# Fitting a nanobody to a helical face of an Imm30 family protein

Hydrophobic side chains gain from being buried, whereas polar and charged groups give up water only at a cost. A binding site that mixes the two asks a binder to cover the first kind without stranding the second. That is the problem posed by this helical surface of an Imm30 family immunity protein from Nostoc sp., and the binder here is a nanobody (VHH).

Target sequence: MNQNNLLAILRQNRLMQTQQQVTDFENALAEIANNPEQQNLSAYHLILDGQCQQPEVMFSLIDFLESFDIEEQIAAFIKVVPQLMINAPEWTKIIHDRILNDDSAFM

Starting nanobody: EVQLQASGGGLVQAGGSLRLSCAASRSLLEVLIEGWYRQAPGKQRELVASIIGEAVTIYPDSVKGRFAISRDNAENTVYLQMNSLKPEDTAVYYCNTLGKRYRNFWGQGTQVTVSS

Here is the predicted structure of the unmutated complex.
């Protein structure tokens, strides 16, 4: 299974302007979630896009990001936060706030 | 145990400025996220500034352009510069650090009072 191809499908369809884009995005995300690769965790964050027309579907990507160990998620997020503030500033603020409210992050 | 000490609060007229300081009692290795929060009586605590990693900053719209967070790594101190203060900024201000072991540290607050 080629993660680069799945990531390309997510990038091509993340605006979700048509139902086909939503379907293709959801199918690719589900396939990634069946065989997640921790080394790609920063790349998974960079799929977030503030121009997405279906934010409820984009929340599925956030749920996937949060399925990784919290230490790994935070490390990957911090690496790409400068680019995320350009591409998806409101999603970035949401992730930031959810990290600060996670009980395991306050241990 | 790390203790955070927030200081620099006080009484200031509207339009004035204050600079808050947050000093750690011990050096914090690999600080990940640092923030300033405020809580007015009867209200929930709210974020007013955050630094993520080396230099990415986040501000809510209510203070953007008026408040600036900065870090002095040599002194292990985080600052909040507050300009163009309004009576609505009156609150107890707290600092917070998310550190290396993903442990959150809170300081005692410092009172800021802005008179009209």
């Amino acid at each position: 299974m080629n993660q680069n191809n799945l990531l390309a499908i997510l990038r091509q369809n993340r605006l979700m302007q048509t139902q086909q884009q939503v379907t293709d995005f959801e199918n690719a995300l589900a396939e990634i979630a069946n065989n997640p690769e921790q080394q790609n965790l920063s790349a998974y964050h960079l799929i977030l896009d503030g121009q997405c027309q279906q934010p409820e579907v984009m929340f599925s990507l956030i749920d996937f990001l949060e399925s990784f160990d919290i230490e790994e998620q935070i490390a990957a997020f911090i690496k790409v936060v400068p680019q995320l503030m350009i591409n998806a500033p409101e999603w970035t603020k949401i992730i930031h706030d959810r990290i600060l409210n996670d009980d395991s992050a306050f241990m | 145990e790390v203790q955070l000490q927030a200081s620099g609060g006080g009484l200031v007229q509207a339009g004035g400025s204050l600079r808050l300081s947050c000093a750690a009692s011990r050096s914090l290795l690999e600080v990940l996220i640092e923030g300033w929060y405020r809580q007015a009586p009867g209200k929930q605590r709210e974020l007013v500034a955050s630094i993520i990693g080396e230099a990415v900053t986040i501000y809510p719209d209510s203070v953007k352009g008026r408040f600036a967070i900065s870090r002095d790594n040599a002194e292990n101190t985080v600052y909040l510069q507050m300009n163009s203060l309004k009576p609505e900024d009156t609150a107890v201000y707290y600092c917070n650090t998310l550190g290396k072991r993903y442990r959150n540290f809170w300081g005692q607050g410092t009172q800021v009072t802005v008179s009209s």

Every structure and every effect on binding described here comes from computation, not experiment. Residues are numbered sequentially along each chain, not by an antibody scheme.

In the starting model, the nanobody's CDR1 sets Leu32 against target Ile78, and Ile33 against target His96 and Leu100. From CDR2, Ser50 hydrogen-bonds to that histidine, while Ile52, Val56 and Ile58 cover the target from Phe77 across to His96. CDR3 reaches target Phe106 and Met107. Each round mutates the best design so far and is compared with it.

## Round 1: G53T/Y102I/R103L

Together, G53T/Y102I/R103L are predicted to be damaging. In CDR2, Thr53 only grazes target Ile78, as the glycine does. In CDR3, Ile102 reaches target Glu71, Ile74 and Ala105 where the tyrosine has no stable partner, but Leu103 gives up the arginine's contact with target Met107. Binder Ile58 also loses target Lys93. No single mutation can be blamed, and the set is dropped.

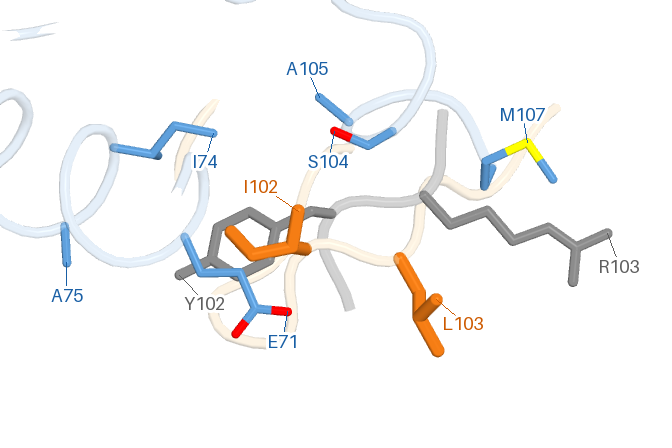
Y102I and R103L near target Glu71, Ile74, Ala105 and Met107, with old side chains in gray, new ones in orange and target residues in blue. Dashes in these pictures mark polar contacts in a single prediction; the text goes by what most predictions agree on, which may be fewer bonds.

## Round 2: R103Q

R103Q is predicted to be tolerated, with no real change. The arginine lies against target Met107, while the shorter, uncharged glutamine finds no lasting partner. Neither that contact nor the charge appears essential. With nothing gained, Arg103 stays.

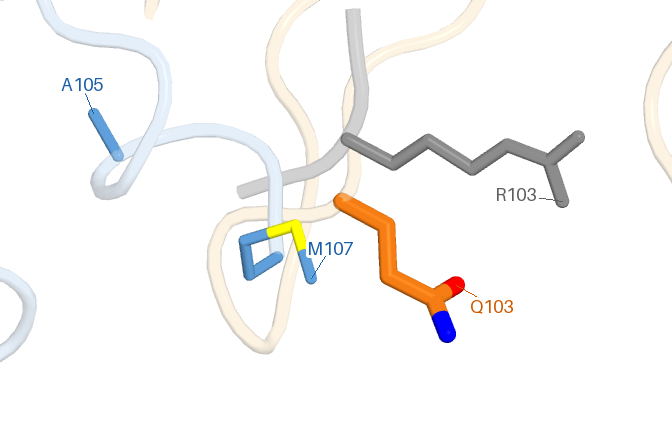
R103Q beside target Ala105 and Met107.

## Round 3: R103Y

At the same position, R103Y is predicted to be damaging, and the complex can no longer be modelled reliably. Losing target Met107 is an unlikely explanation, since glutamine loses it too. This part of CDR3 may suit a flexible polar side chain better than a bulky ring. The arginine is kept.

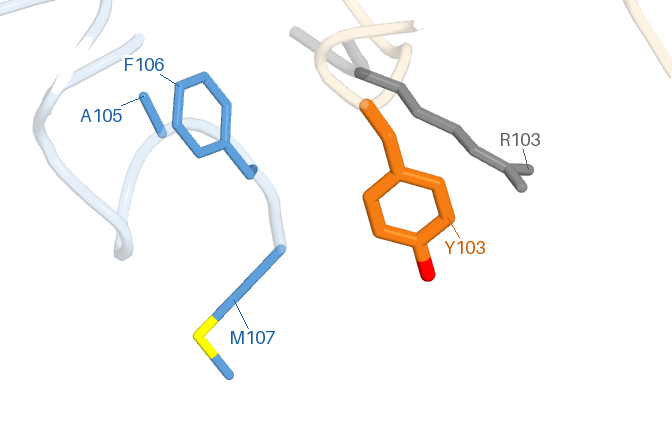
R103Y with target Ala105, Phe106 and Met107.

## Round 4: Y102K

The prediction for Y102K is neutral. Unlike the tyrosine, the lysine rests against target Ile70 and Glu71, a plausible place for a long chain with a positive tip. Meanwhile binder Arg103 loses target Met107. The gain and loss may offset each other, and the mutation is not adopted.

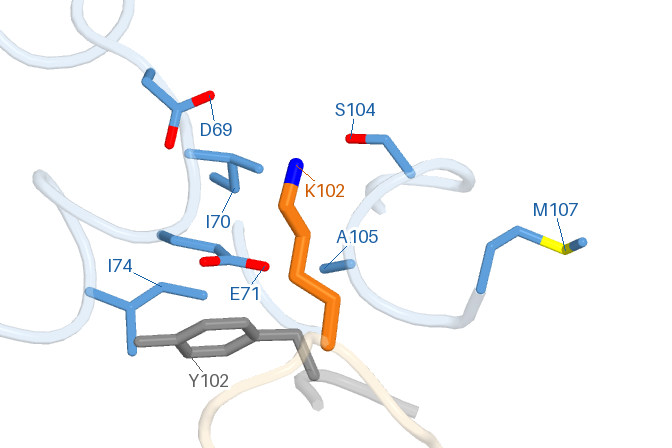
Y102K near target Ile70, Glu71 and Ile74.

## Round 5: V56I/I58N/R101Y

V56I/I58N/R101Y is predicted to be severely damaging, leaving the nanobody without a trustworthy placement. Beforehand, binder Val56 touches target Val81, Pro82 and Met85, binder Ile58 lies along target Lys93 and His96, and Arg101 in CDR3 has no regular partner. Extra bulk at 56 or a polar amide at 58 could disturb the CDR2 packing, but the effects cannot be separated. All are discarded.

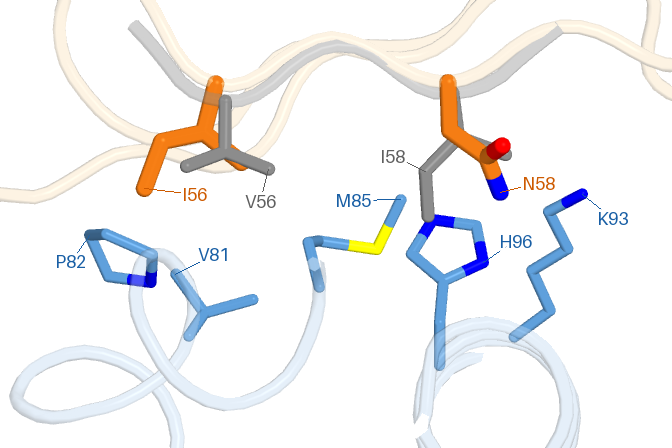
V56I and I58N, laid onto the earlier design's pose, with target Val81, Pro82, Met85, Lys93 and His96.

## Round 6: I52R

A large penalty comes with I52R, which is predicted to be damaging enough that the binding mode becomes uncertain. The CDR2 isoleucine sits among target Phe77, Val81 and His96. Arginine would bring a long, charged side chain into this mostly nonpolar space, probably with no way to compensate the charge. Ile52 remains.

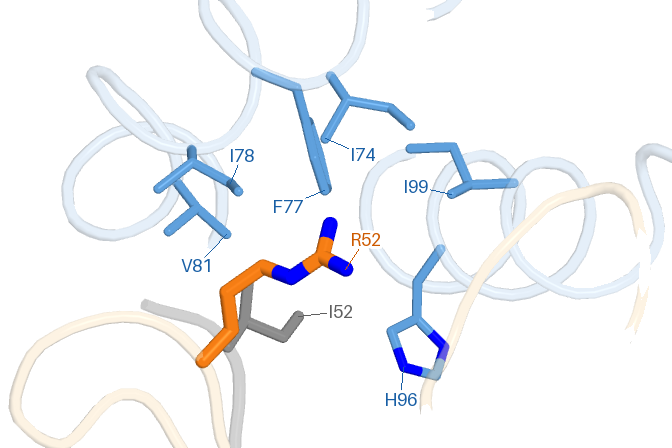
I52R, laid onto the earlier design's pose, among target Phe77, Ile78, Val81 and His96.

## Round 7: Y102A

Y102A is predicted to be tolerated, leaving matters much as they are. Neither tyrosine nor alanine holds a consistent contact with the target, so the ring seems to contribute little at this stage. The starting design is still the best design so far.

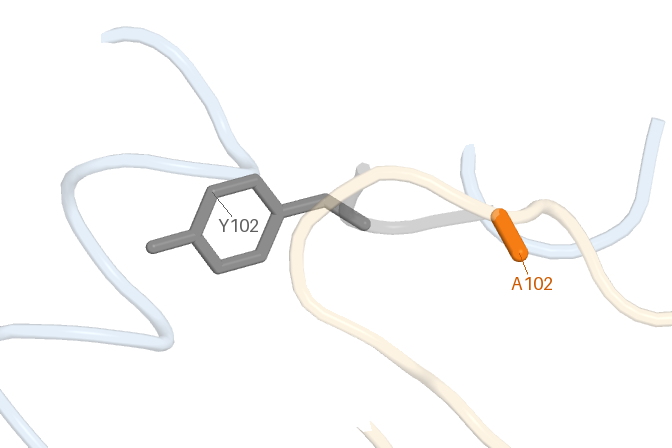
Y102A, with the old binder laid onto the new pose and no target residue close enough to draw.

## Round 8: L28T

In CDR1, L28T is predicted to be advantageous. Neither side chain engages the target consistently, so the contacts do not explain the gain. A smaller, more polar residue might favor a useful loop shape, but that is conjecture. This variant becomes the best design so far.

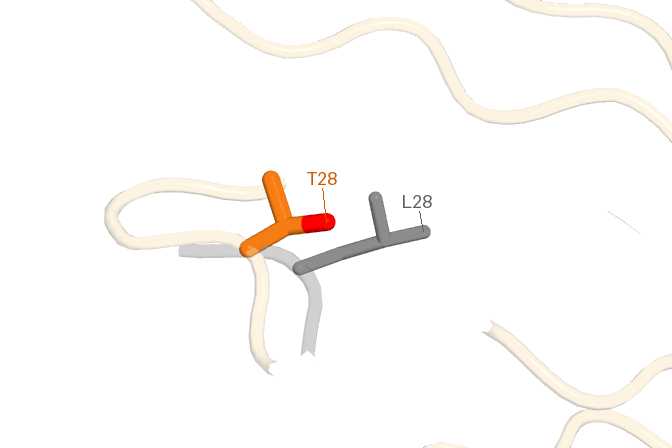
L28T, with no target residue close enough to draw.

## Round 9: I52G

I52G is predicted to be highly damaging, and no dependable complex emerges. Glycine removes the side chain that meets target Phe77, Val81 and His96, and it loosens the backbone. Read alongside arginine, this suggests that avoiding charge is not enough and the space needs nonpolar filling. The mutation is rejected.

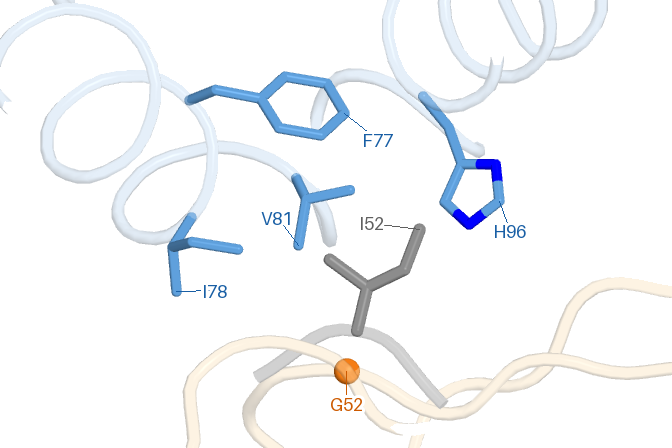
I52G, laid onto the earlier design's pose, facing target Phe77, Ile78, Val81 and His96.

## Round 10: I33S

The CDR1 mutation I33S is predicted to be strongly damaging. Isoleucine spans target His96 and Leu100, whereas serine hydrogen-bonds to the histidine and leaves the leucine. The nanobody shifts: its Tyr37 hydrogen-bonds to target Asp97, and its Tyr37 and Asn96 meet target Leu100. Binder Leu47 and Ser50 both come away from target His96, breaking the Ser50 hydrogen bond. The new polar contacts apparently cannot replace the original fit, so Ile33 stays.

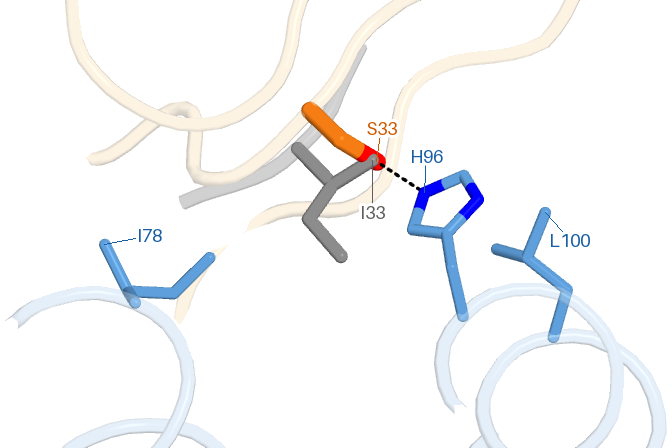
I33S with target Ile78, His96 and Leu100.

## Round 11: N104L

In CDR3, N104L is predicted to be highly advantageous. In the best design so far, the asparagine only brushes target Leu100, and the leucine does the same, so the contacts do not account for so large a gain. A hydrocarbon side chain may be easier than an amide to shield from water beside a target leucine. Leu104 is carried forward.

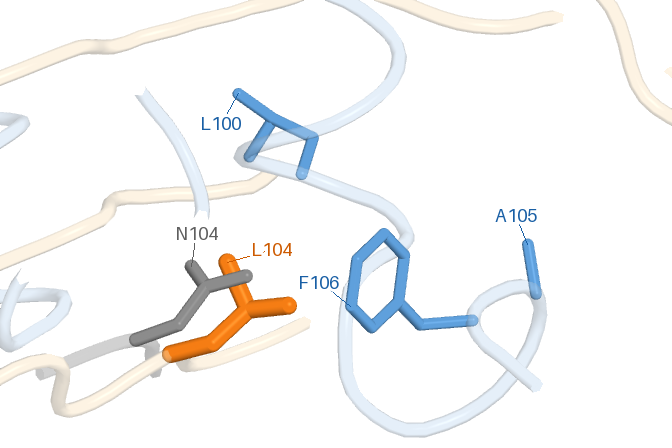
N104L near target Leu100, Ala105 and Phe106.

## Round 12: I52P

I52P is predicted to be very damaging, with no credible docking of the nanobody. Proline is nonpolar, but its ring folds back onto the backbone and constrains it. It probably cannot reach into target Phe77, Val81 and His96 as isoleucine does, and it may distort CDR2. Isoleucine is retained.

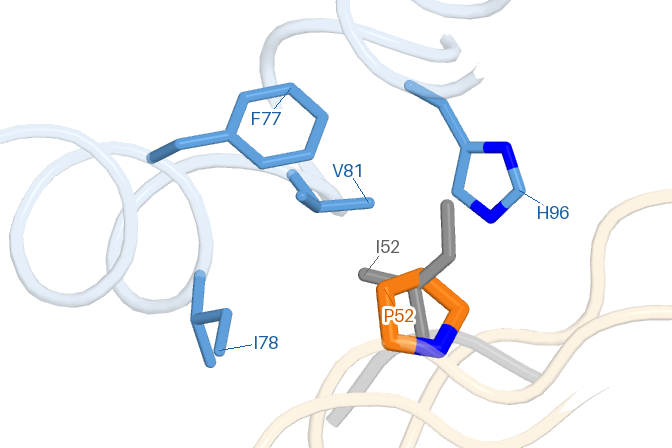
I52P, laid onto the earlier design's pose, beside target Phe77, Ile78, Val81 and His96.

## Round 13: R101S

Little changes with R101S, which is predicted to be tolerated. Binder Arg101 by now lies against target Glu71, a contact that serine does not keep. Binder Leu104 settles onto target Leu100, while binder Tyr102 leaves target Ile70. Despite the opposite charges, the arginine's contact seems dispensable. The serine offers no gain and is not taken up.

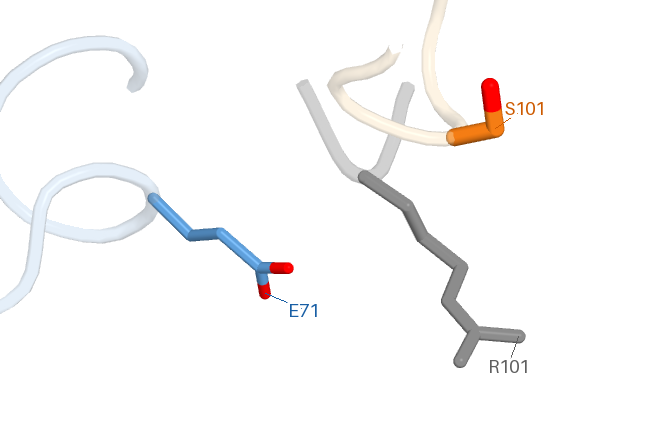
R101S beside target Glu71.

## Round 14: V31A/E34Q/I58L

The combination V31A/E34Q/I58L is predicted to be advantageous. CDR1 positions 31 and 34 have no persistent target contact before or after. In CDR2, Leu58 meets target Met85, Lys93 and His96, as the isoleucine does by this stage. Binder Leu98 gains target Ile74, and binder Tyr102 loses target Ile70. A subtly better fit or the removal of a negative charge could be responsible, but no mutation can be credited alone. All three enter the best design so far.

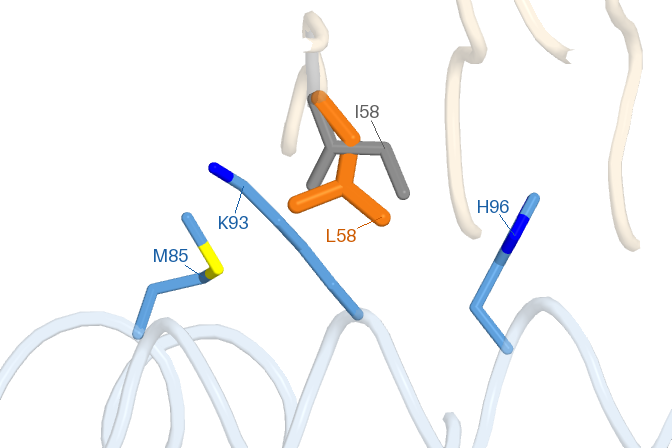
I58L against target Met85, Lys93 and His96.

## Round 15: I33R

I33R is predicted to be severely damaging. Arginine keeps contact with target Leu100 but trades the isoleucine's packing against target His96 for a hydrogen bond. Binder Tyr37 gains a hydrogen bond to target Asn101, while binder Leu47 loses target His96 and binder Leu98 loses target Ile74. As with serine, a polar link seems a poor substitute for compact hydrophobic cover, and Ile33 is kept.

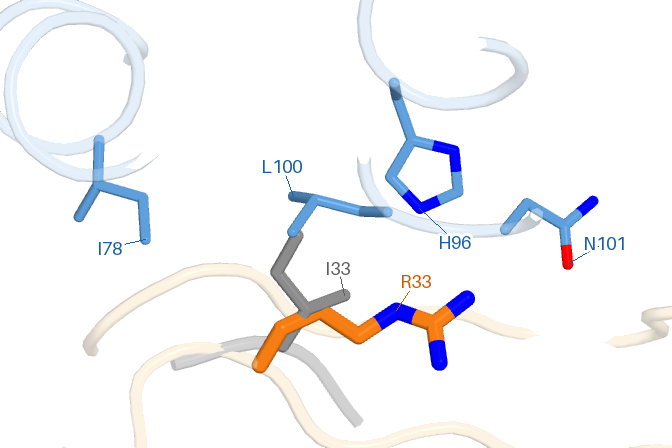
I33R among target Ile78, His96, Leu100 and Asn101.

## Round 16: L58V/L98N/Y102T

Taken together, L58V/L98N/Y102T are predicted to be strongly damaging, and the modelled arrangement becomes unreliable. Valine shortens the side chain that meets target Met85, Lys93 and His96. In CDR3, asparagine replaces the leucine on target Ile74, and threonine replaces a tyrosine that now touches target Glu71 and Ile74. Each removes nonpolar surface, a likely cause, though their shares are unknown. None is kept.

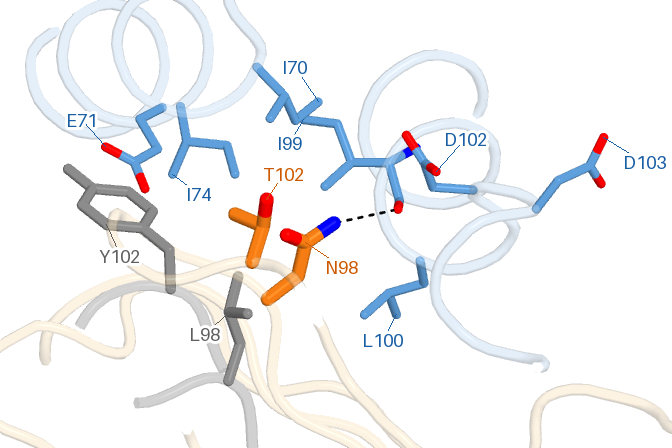
L98N and Y102T near target Ile70, Glu71, Ile74 and Leu100.

## Round 17: L29S

L29S is predicted to be tolerated, with no appreciable effect. This CDR1 position forms no lasting target contact as leucine or serine. The similar change at neighboring position 28 is favored, so replacing noncontacting leucines is evidently no general recipe. Leu29 remains.

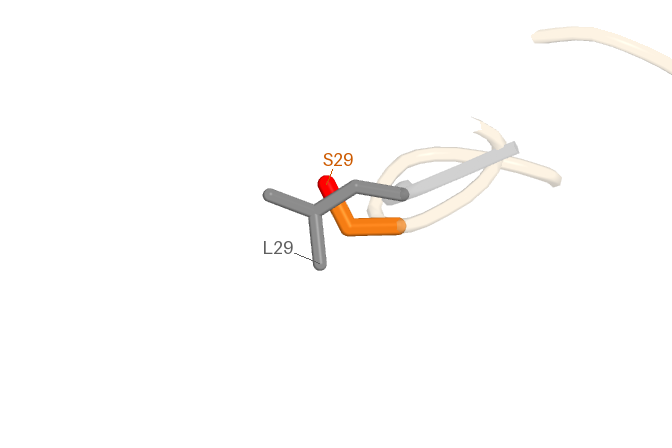
L29S, with no target residue near enough to show.

## Round 18: Y59F

For Y59F, the predicted effect is neutral. The CDR2 tyrosine only skims target Lys93, and phenylalanine has no regular contact. The hydroxyl appears to matter little, and the mutation is left out.

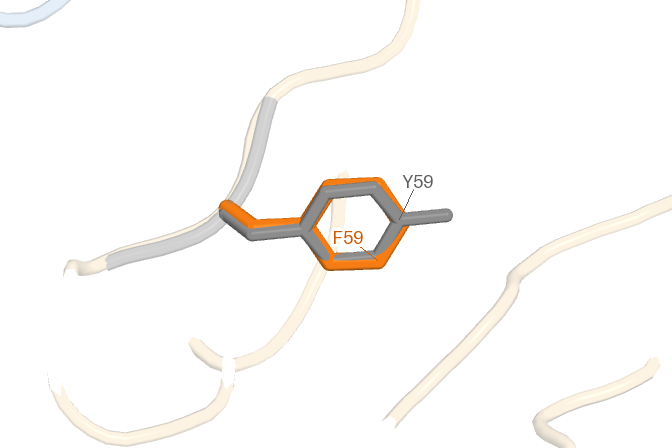
Y59F, with no target residue within drawing range.

## The final design

The best design overall comes from round 14. It carries L28T, V31A, E34Q, I58L and N104L, has a confidently modelled interface, and is predicted to bind far better than the starting nanobody.

Final nanobody: EVQLQASGGGLVQAGGSLRLSCAASRSTLEALIQGWYRQAPGKQRELVASIIGEAVTLYPDSVKGRFAISRDNAENTVYLQMNSLKPEDTAVYYCNTLGKRYRLFWGQGTQVTVSS

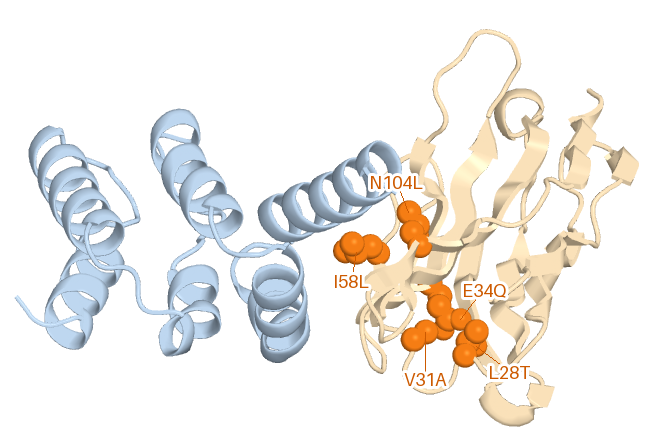
The whole final complex, with the target in pale blue, the nanobody in pale orange and the side chains that differ from the start as orange spheres.

## What this target wants from a binder

The predictions favor close hydrophobic cover around target His96 and the neighboring nonpolar helix surface. The clearest requirements are binder Ile52, against target Phe77, Val81 and His96, and binder Ile33, against target His96 and Leu100. Binder Leu47 and the hydrogen bond from Ser50 complete the histidine's surroundings. Binder Leu32, Val56 and Leu58 extend the cover over target Ile78, Pro82, Met85 and Lys93, though none is tested alone.

In CDR3, the predictions favor leucine over asparagine at 104, beside target Leu100. Binder Leu98 and Tyr102 cover target Ile74 in the final model, although position 102 accepts lysine or alanine in the starting design. Away from the interface, threonine is preferred to leucine at binder position 28, and positions 29 and 59 allow some change. Framework Lys64 lies near the like-charged target Lys93, an untested possible repulsion.

The predictions argue against arginine, glycine or proline at binder position 52, serine or arginine at 33, and tyrosine at 103. They also disfavor thinning the nonpolar cover at 58, 98 and 102 together. On this surface, they favor preserving snug hydrophobic packing over trading it for a new hydrogen bond.